# Side-chain preferences at an antibody–thioredoxin interface

The starting design is an antibody Fv modelled against a Eubacteriales thioredoxin, where it lies across two helical segments and the neighbouring strands and loops.

Target sequence: MKISVTAKNYPQEVLHSEISVLVEFFAAWCAKCAMMESVVDELSEGYDGKVKICQIDIDKNKALAAEFGVGIVPTFVLFKKGKPVSAAGGILSRKVLEDMIKE

Starting design: VH: QVQLVESGGGVVQPGRSLRLSCAASGFDISQYSMHWVRQAPGKGLEWVAVIRVINDQKYSVDSVKGRFTISRDNSKNTLFLQMNSLRAEDTAVYYCAKLFALGDDEEYADVWGQGTTVTVSS VL: QSVLTQPPSVSAAPGQKVTISCSGSSSNIGDNDVSWYQQLPGTAPKLLIYDDDERASGIPDRFSGSKSGTSTTLGITGLQTGDEADYYCGTLDSSRNRWVFGGGTKLTVL

Predicted starting complex, target first:
């Protein structure tokens, strides 16, 4: 399932994850983030146990968002073994997100 | 052991260049924003530059903009500061640092190097 | 540029309490978690407080932090001569995408 991430649990959920982590930086006011919700939900179900899906609210986690240099929402970052390996922002197709995960 | 070790400081004339290095061990610098902070003799700490996690996005203090460039080589776990057109006011101890603390585990706490001294004088 | 304001010096006797203030703005202290650093003479800064009021690992509980609005305070009780140092506040400034430090406070234990 989707996991809400803050500075407190970021090490456990992202840095120390044994599986790949797809992180979505979002905001509650973001219409594009709402449009992505069904795609993210489908990925969460389809990759359960294979990829961890995490979400970071940029308004509640300003310092963490600044660490990543998040300029637009949504922004998706793929982590492998705790390392950020790719990032993409805006409305993305399921295929683009799956290509990130498989990379 | 989590550690940052700076090197490359020295005495140089105004207008010259230096490149500082910061070797990291015990953590992966690609996972964090990394910073340079300097301290002129008898003065306080002054933030100089940051390199961010995504796309190596960079920012620096106005007084060094256009002259100093932060960079890193993630494969060598090493941070750099290229300092061009050095001026007397750049004389300081230069620290590399990880300034984003996560929780209270020592692995994720702030890390500072011991500093390397740059002296710009005739 | 954002300016965090600290008193330049404070002093007190061993066993006493001091507080060190740090004032900023909504774009730095107001919006972001504050850290406090101790710098002993001739050494690199050491983290004391993060997240406004959380002690770093190994820091005794006589050190404390607090924040109200755009101001933050470092408290030190039971002063010891080994506490003589420079103390800095630091935080992200959201409007400038930069880290900022206070000017530093020299603590003298007399």
């Amino acid at each position: 399932m989707k996991i809400s991430v803050t500075a407190k649990n970021y090490p456990q959920e992202v840095l120390h994850s044994e599986i790949s982590v797809l992180v979505e930086f979002f905001a509650a006011w973001c219409a594009k983030c709402a449009m992505m919700e069904s795609v993210v939900d489908e990925l969460s179900e389809g990759y359960d146990g294979k990829v961890k899906i995490c979400q970071i609210d940029i308004d509640k986690n300003k310092a963490l968002a600044a660490e990543f240099g998040v300029g637009i929402v949504p922004t998706f970052v793929l982590f492998k073994k705790g390392k950020p390996v790719s990032a993409a922002g805006g409305i993305l197709s399921r295929k683009v997100l799956e290509d990130m995960i498989k990379e | 052991q989590v550690q940052l070790v700076e090197s490359g400081g020295g005495v140089v004339q105004p207008g010259r260049s230096l490149r500082l290095s910061c070797a990291a061990s015990g953590f992966d610098i690609s996972q964090y924003s990394m910073h340079w902070v300097r301290q002129a003799p008898g003065k306080g700490l002054e933030w100089v530059a940051v390199i961010r996690v995504i796309n190596d996005q960079k920012y620096s203090v106005d007084s060094v903009k256009g002259r100093f460039t932060i960079s890193r080589d993630n494969s060598k776990n090493t941070l750099f500061l290229q300092m061009n057109s050095l001026r007397a006011e750049d004389t300081a101890v230069y620290y590399c640092a990880k300034l984003f603390a996560l929780g209270d585990d020592e692995e994720y706490a702030d890390v500072w190097g011991q500093g390397t001294t740059v002296t710009v004088s005739s | 540029q954002s300016v965090l304001t600290q008193p330049p010096s404070v002093s007190a006797a061993p066993g006493q309490k001091v507080t060190i203030s740090c004032s900023g703005s909504s774009s730095n202290i107001g919006d972001n978690d504050v850290s406090w650093y101790q710098q002993l003479p001739g050494t690199a800064p050491k983290l004391l407080i993060y997240d406004d009021d959380e002690r770093a690992s190994g820091i005794p509980d006589r050190f404390s932090g607090s924040k109200s609005g755009t101001s933050t305070t470092l408290g030190i009780t039971g002063l010891q001569t080994g506490d003589e140092a420079d103390y800095y506040c630091g935080t992200l400034d959201s409007s400038r995408n930069r880290w900022v430090f206070g000017g530093g406070t020299k603590l003298t234990v007399l």

Numbering is sequential along each chain; antibody residues are marked heavy or light, and all others belong to the target. Every structure and every shift in binding described here is computed rather than measured.

The heavy chain supplies most of the interface. CDR-H1 meets target Leu15, Glu67, Gly82 and Lys83, CDR-H2 follows the helix end at Ala66 to Phe68, and CDR-H3 reaches from that helix to the one carrying Pro11 and His16. The light chain touches Lys62 and Ala63.

## The helix from Lys62 to Phe68

The first design changes heavy Phe100, which rests against target Ala63, Leu64 and Glu67, to His. Predicted binding is far weaker, and the starting design remains the baseline. The variant cannot be placed reliably on the target, but a smaller, more polar ring probably suits this largely nonpolar patch poorly.

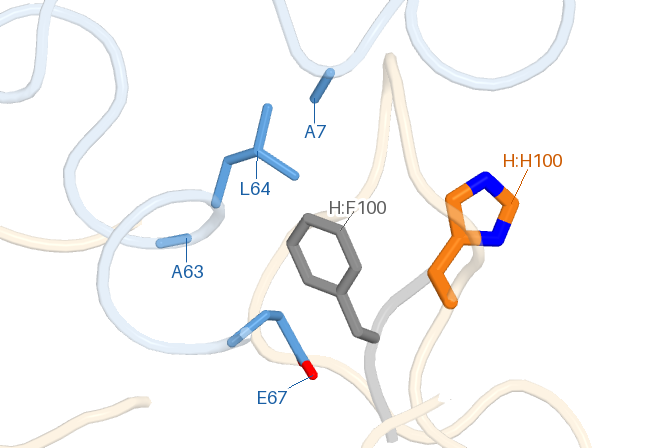
Heavy Phe100 to His, overlaid on the earlier pose, with the old side chain gray, the new one orange, and target Ala7, Ala63, Leu64 and Glu67 blue. In every panel, a dashed line is a polar contact in that particular model; the text counts only contacts that most of the models share.

Light Leu92, in contact with target Ala63, is next changed to Phe. Predicted binding is far stronger, and this design becomes the baseline. The ring spans Lys62, Ala63 and Ala66, plausibly because the small alanines leave room for a broad, flat group. Elsewhere, heavy Gln57 gains a hydrogen bond to the Gly69 backbone, heavy Ser33 trades its bond to the Glu67 side chain for packing, and heavy Arg52 stops packing against Ala66.

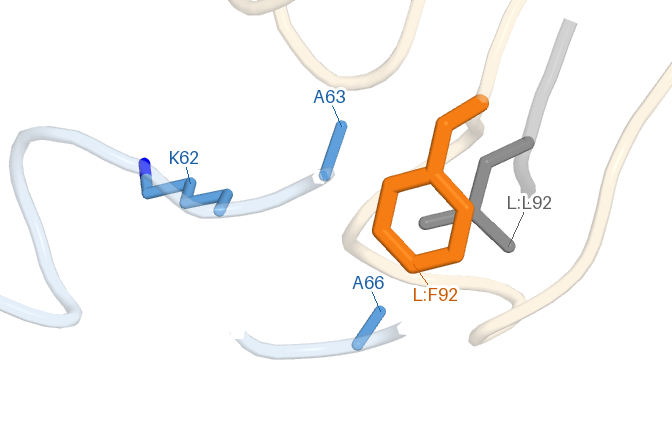
Light Leu92 to Phe, beside target Lys62, Ala63 and Ala66.

Heavy Ser33 to Ala is then paired with heavy Tyr108 to Thr. The serine forms hydrogen bonds with Glu67, while the tyrosine lies against Pro11 and His16 and bonds to the latter. The pair strengthens predicted binding, and both changes are carried forward. The alanine still touches Glu67 and the threonine Pro11, but the hydrogen bonds are gone. These contacts do not explain the gain, and neither change can be credited alone.

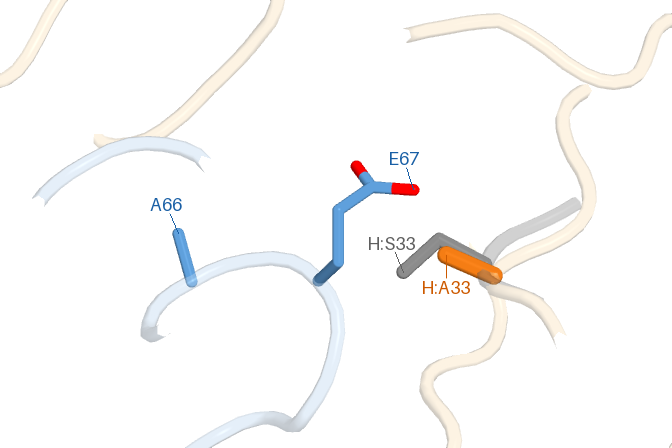
Heavy Ser33 to Ala, with target Ala66 and Glu67.

The next design combines heavy Arg52 to Gly with light Phe92 to Tyr. The arginine hydrogen-bonds to the Ala66 backbone and lies along Glu67 and Gly69; the phenylalanine covers Lys62, Ala63 and Ala66. Predicted binding is weaker. The tyrosine keeps the ring's contacts, whereas the glycine only grazes Glu67 and heavy Gln57 loses its bond to Gly69. Removing the arginine is the likelier cause, although the added hydroxyl may also carry a cost.

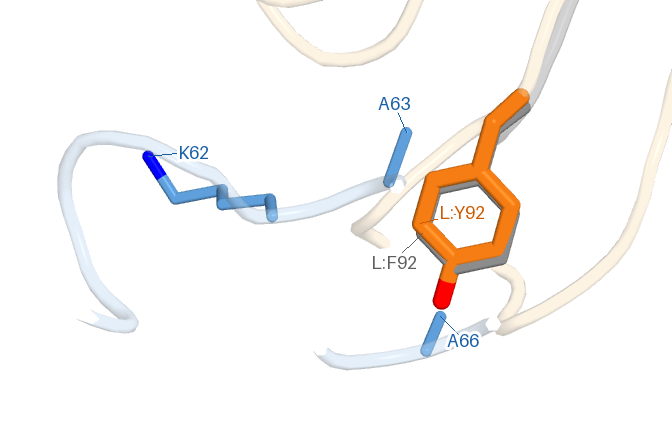
Light Phe92 to Tyr, against target Lys62, Ala63 and Ala66.

## Lys83 and the surroundings of Ala66

Heavy Asp28, which forms a salt bridge with Lys83, is changed to Trp, and heavy Ser30, at the fringe of Lys83 and Pro84, to Tyr. Predicted binding is essentially unchanged, so the baseline stands. The tryptophan finds no lasting contact, but the tyrosine settles against Lys83 and Pro84, perhaps offsetting the lost charge pair.

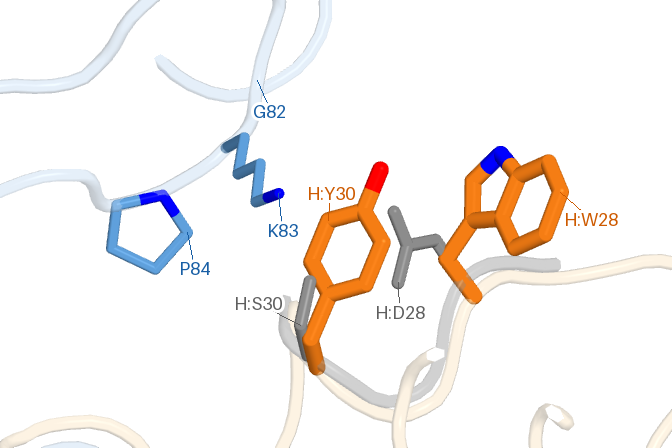
Heavy Ser30 to Tyr and heavy Asp28 to Trp, near target Gly82, Lys83 and Pro84.

Heavy Arg52 to Lys alters the residue bonded to the Ala66 backbone, and the accompanying light Asn97 to Pro alters one that just brushes Ala66. The result is weaker predicted binding. The lysine retains the bond but packs against Ala66 in place of Glu67, and the proline makes no stable contact. Either the missing guanidinium group or a constrained CDR-L3 could be responsible.

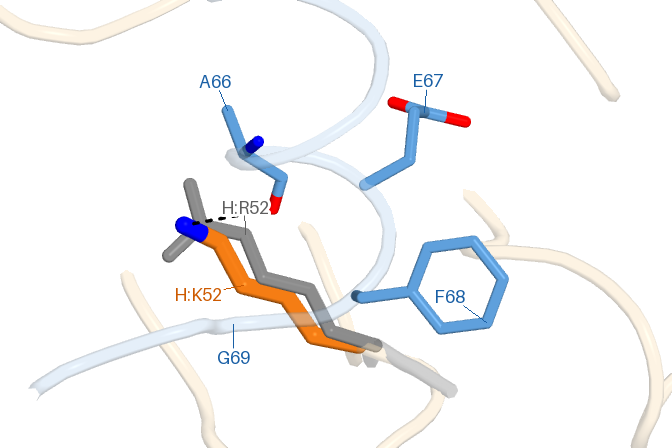
Heavy Arg52 to Lys, with target Ala66 through Gly69.

Another design changes heavy Arg52 to Gln and heavy Ile54 to Leu. The isoleucine contacts Phe68 and Val77 and shares a backbone hydrogen bond with Phe68. Predicted binding holds level, and neither change is kept. The leucine reproduces those contacts, while the glutamine keeps the arginine's Ala66 bond and Gly69 contact. A positive charge therefore seems dispensable at heavy position 52.

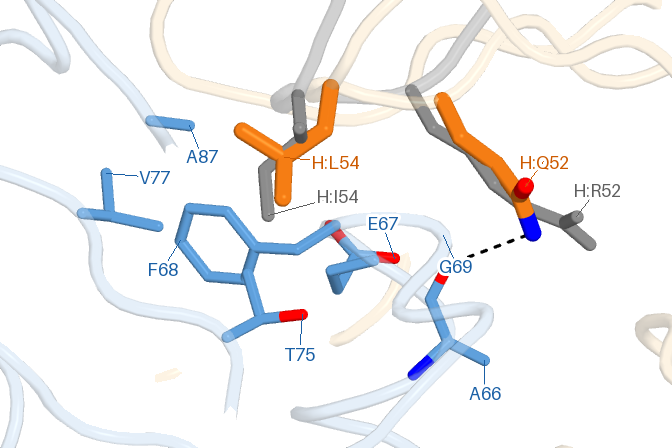
Heavy Ile54 to Leu and heavy Arg52 to Gln, with target Ala66 through Gly69 and Val77.

Heavy Arg52 to Lys returns alongside light Asp31 to Ile, which replaces a salt-bridge partner of Lys62. Binding is predicted to be weaker than the baseline's. The new lysine sits as before; the isoleucine touches Lys62 but cannot pair with its charge, and light Phe92 loses contact with that residue. The broken salt bridge may contribute, though its effect is not isolated.

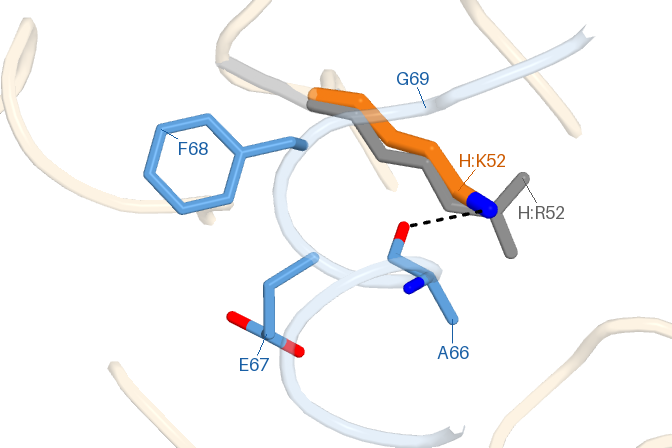
Heavy Arg52 to Lys, alongside target Ala66, Glu67, Phe68 and Gly69.

Within CDR-L3, light Phe92, lying over Lys62, Ala63 and Ala66, is changed to Val, and light Trp99, which has no consistent target contact, to Asn. Predicted binding weakens. Neither new residue holds a contact with the target. Valine is probably too short to reach the helix, and losing the tryptophan may also unsettle the antibody's own packing.

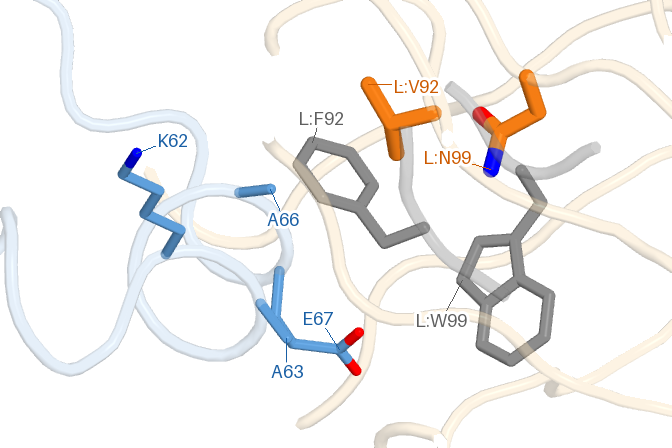
Light Phe92 to Val and light Trp99 to Asn, with target Lys62, Ala63, Ala66 and Glu67.

## The nonpolar surface beside Phe68

Heavy Val53 to Trp is combined with heavy Thr108 to Tyr. The valine sits among Glu67, Phe68 and Pro84, bonded backbone to backbone with Glu67, and the threonine touches Pro11. This design has weaker predicted binding. The tryptophan spreads over Phe68, Val77 and Pro84 through Ala87, but the backbone bond disappears and heavy Ile54 leaves Val77. The restored tyrosine meets Leu15. Displacement of CDR-H2 by the bulky indole is one plausible explanation.

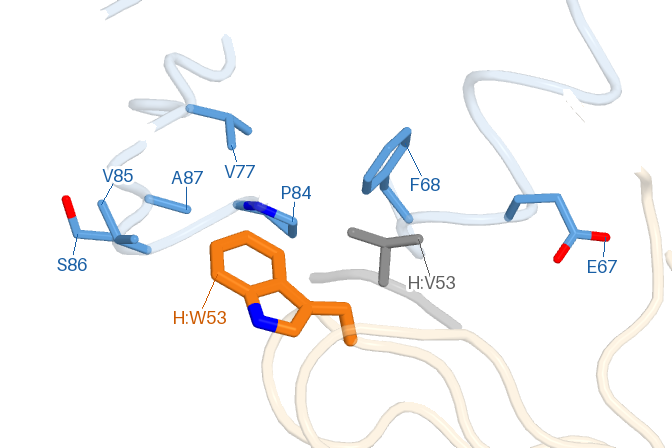
Heavy Val53 to Trp, among target Glu67, Phe68, Val77 and Pro84 through Ala87.

Heavy Val53 is then changed to Glu, and heavy Ile54, its neighbour on Phe68, to Leu. Predicted binding becomes much weaker, and no dependable model of the complex emerges. Because the leucine is tolerated in an earlier design, suspicion falls on the glutamate, which would bring a charge against Phe68 and Pro84, close to the like-charged Glu67.

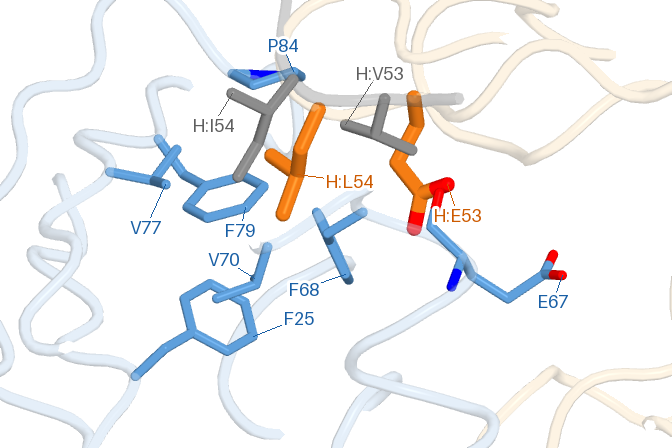
Heavy Ile54 to Leu and heavy Val53 to Glu, overlaid on the earlier pose, with target Glu67, Phe68, Val77 and Pro84.

## CDR-H3 and the segment around Ala7

Heavy Leu102, which lies against Ala7, Tyr10 and Pro11, is changed to Asp. Predicted binding is weaker. The aspartate only skims Ala7 and Lys8, forming no salt bridge, and heavy Phe100 loses its Ala63 contact. This patch appears to prefer a hydrophobic side chain to a short, charged one.

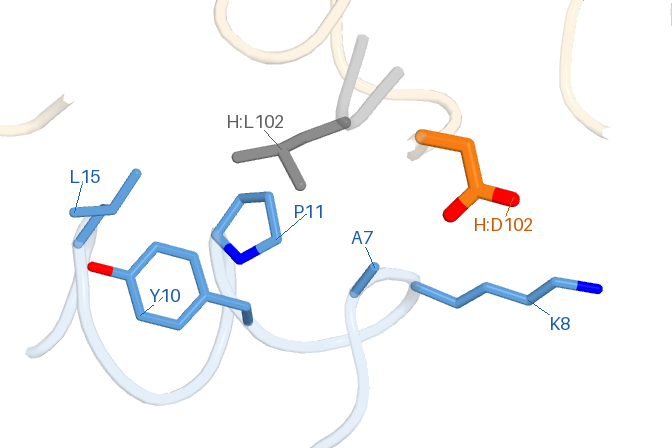
Heavy Leu102 to Asp, near target Ala7, Lys8, Tyr10 and Pro11.

Heavy Ala101 to Pro and heavy Asp110 to Pro both replace residues without a persistent target contact. Together they give stronger predicted binding and enter the baseline. Heavy Pro101 scarcely reaches Ala7 and heavy Pro110 makes no stable contact, but heavy His35 gains a hydrogen bond to Glu67. Proline restricts the backbone, so one or both changes may favour a CDR-H3 shape that fits the target.

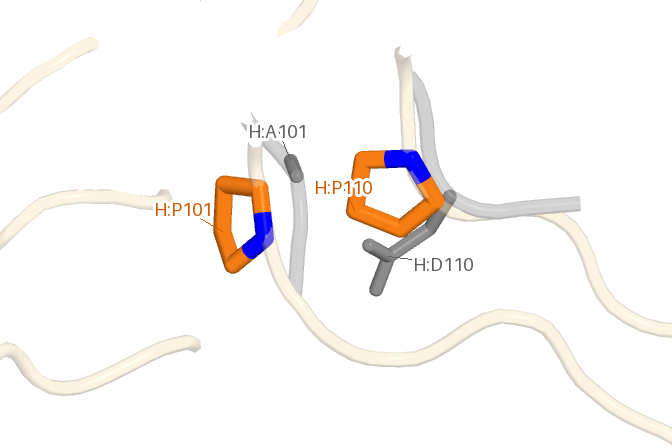
Heavy Ala101 to Pro and heavy Asp110 to Pro, with no target residue close enough to be drawn.

## The Ala66 backbone and the Lys83 loop

On this baseline, heavy Arg52, still bonded to Ala66, is changed to Lys, and heavy Pro101, at the edge of Ala7, to Leu. Predicted binding comes out weaker. The lysine retains the arginine's partners and the leucine remains marginal, while heavy Gly103 gains a backbone bond to Ala7 and light Phe92 loses Lys62. The contacts give no clear cause; the lysine or a more flexible loop could each matter.

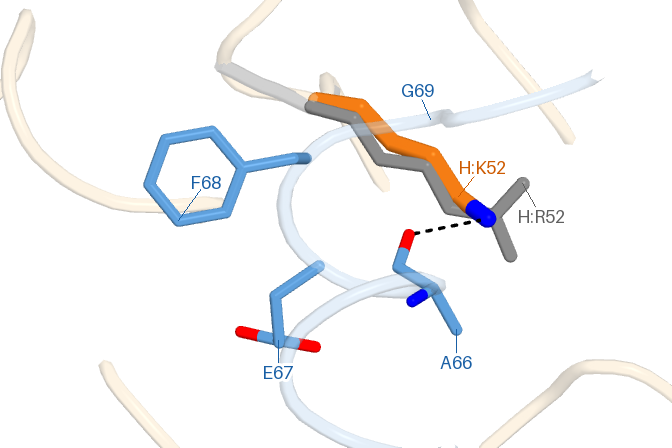
Heavy Arg52 to Lys, facing target Ala66 through Gly69.

Heavy Arg52 to Leu is paired with light Trp99 to His, the arginine lying along Glu67 and the tryptophan now just reaching it. Weaker binding is predicted. The leucine keeps the Glu67 and Gly69 contacts, but its side chain cannot hydrogen-bond to Ala66. The new histidine has no lasting contact, and heavy His35 loses its bond to Glu67. These polar losses may outweigh gains elsewhere, including a bond from the heavy Ala33 backbone to Glu67.

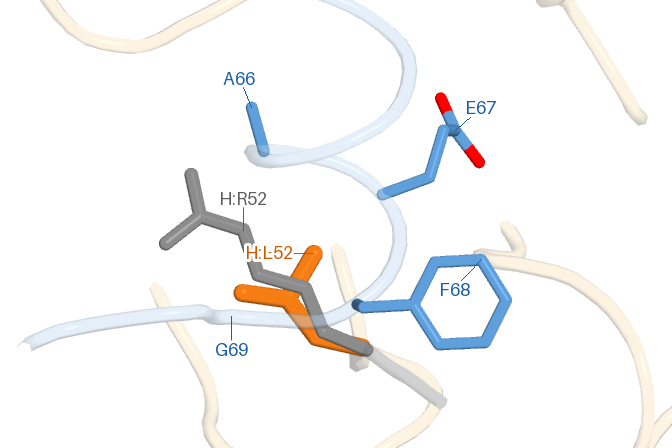
Heavy Arg52 to Leu, with target Ala66 through Gly69.

Heavy Ser30, in glancing contact with Lys83 and Pro84, is changed to Glu. Predicted binding stays about the same, and the baseline is retained. The glutamate forms a salt bridge with Lys83, which may add little because that lysine already pairs with heavy Asp28.

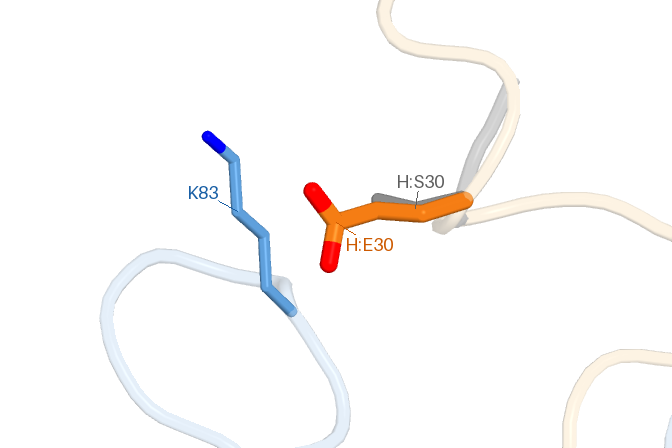
Heavy Ser30 to Glu, beside target Lys83.

## The interface as a whole

The best design carries light Leu92 to Phe and, in the heavy chain, Ser33 to Ala, Ala101 to Pro, Tyr108 to Thr and Asp110 to Pro. Its modelled interface is confident, and its predicted binding is far stronger than the starting design's.

Best design: VH: QVQLVESGGGVVQPGRSLRLSCAASGFDISQYAMHWVRQAPGKGLEWVAVIRVINDQKYSVDSVKGRFTISRDNSKNTLFLQMNSLRAEDTAVYYCAKLFPLGDDEETAPVWGQGTTVTVSS VL: QSVLTQPPSVSAAPGQKVTISCSGSSSNIGDNDVSWYQQLPGTAPKLLIYDDDERASGIPDRFSGSKSGTSTTLGITGLQTGDEADYYCGTFDSSRNRWVFGGGTKLTVL

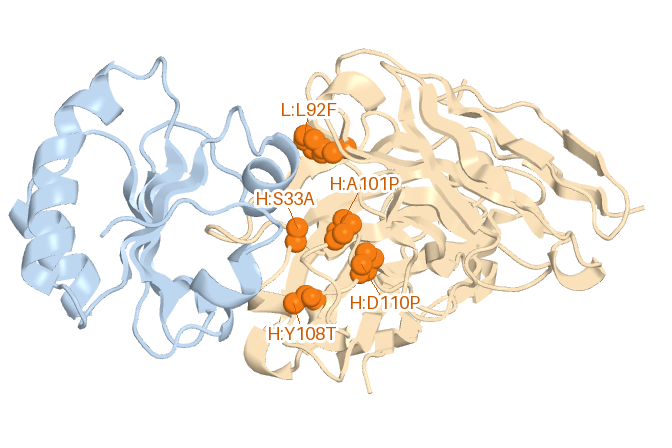
The whole final complex, with the target pale blue, the antibody pale orange and the side chains that differ from the start as orange spheres.

The predictions favour a binder that covers the target helix around Ala63 with phenylalanines at heavy 100 and light 92, and places a hydrophobic residue at heavy 102 against Ala7 and Tyr10. Single changes support each of these preferences. Paired changes point, less firmly, to moderately sized aliphatic residues at heavy 53 and 54 that preserve the backbone bonds to Glu67 and Phe68, and to Arg or Gln at heavy 52. They also favour Ala with Thr at heavy 33 and 108, and the proline pair in CDR-H3.

Extra contact at Lys83 brings little predicted benefit. The changes to avoid are polar or charged replacements on the nonpolar patches and, with less certainty, bulk at heavy 53, lysine at heavy 52 and a short side chain at light 92.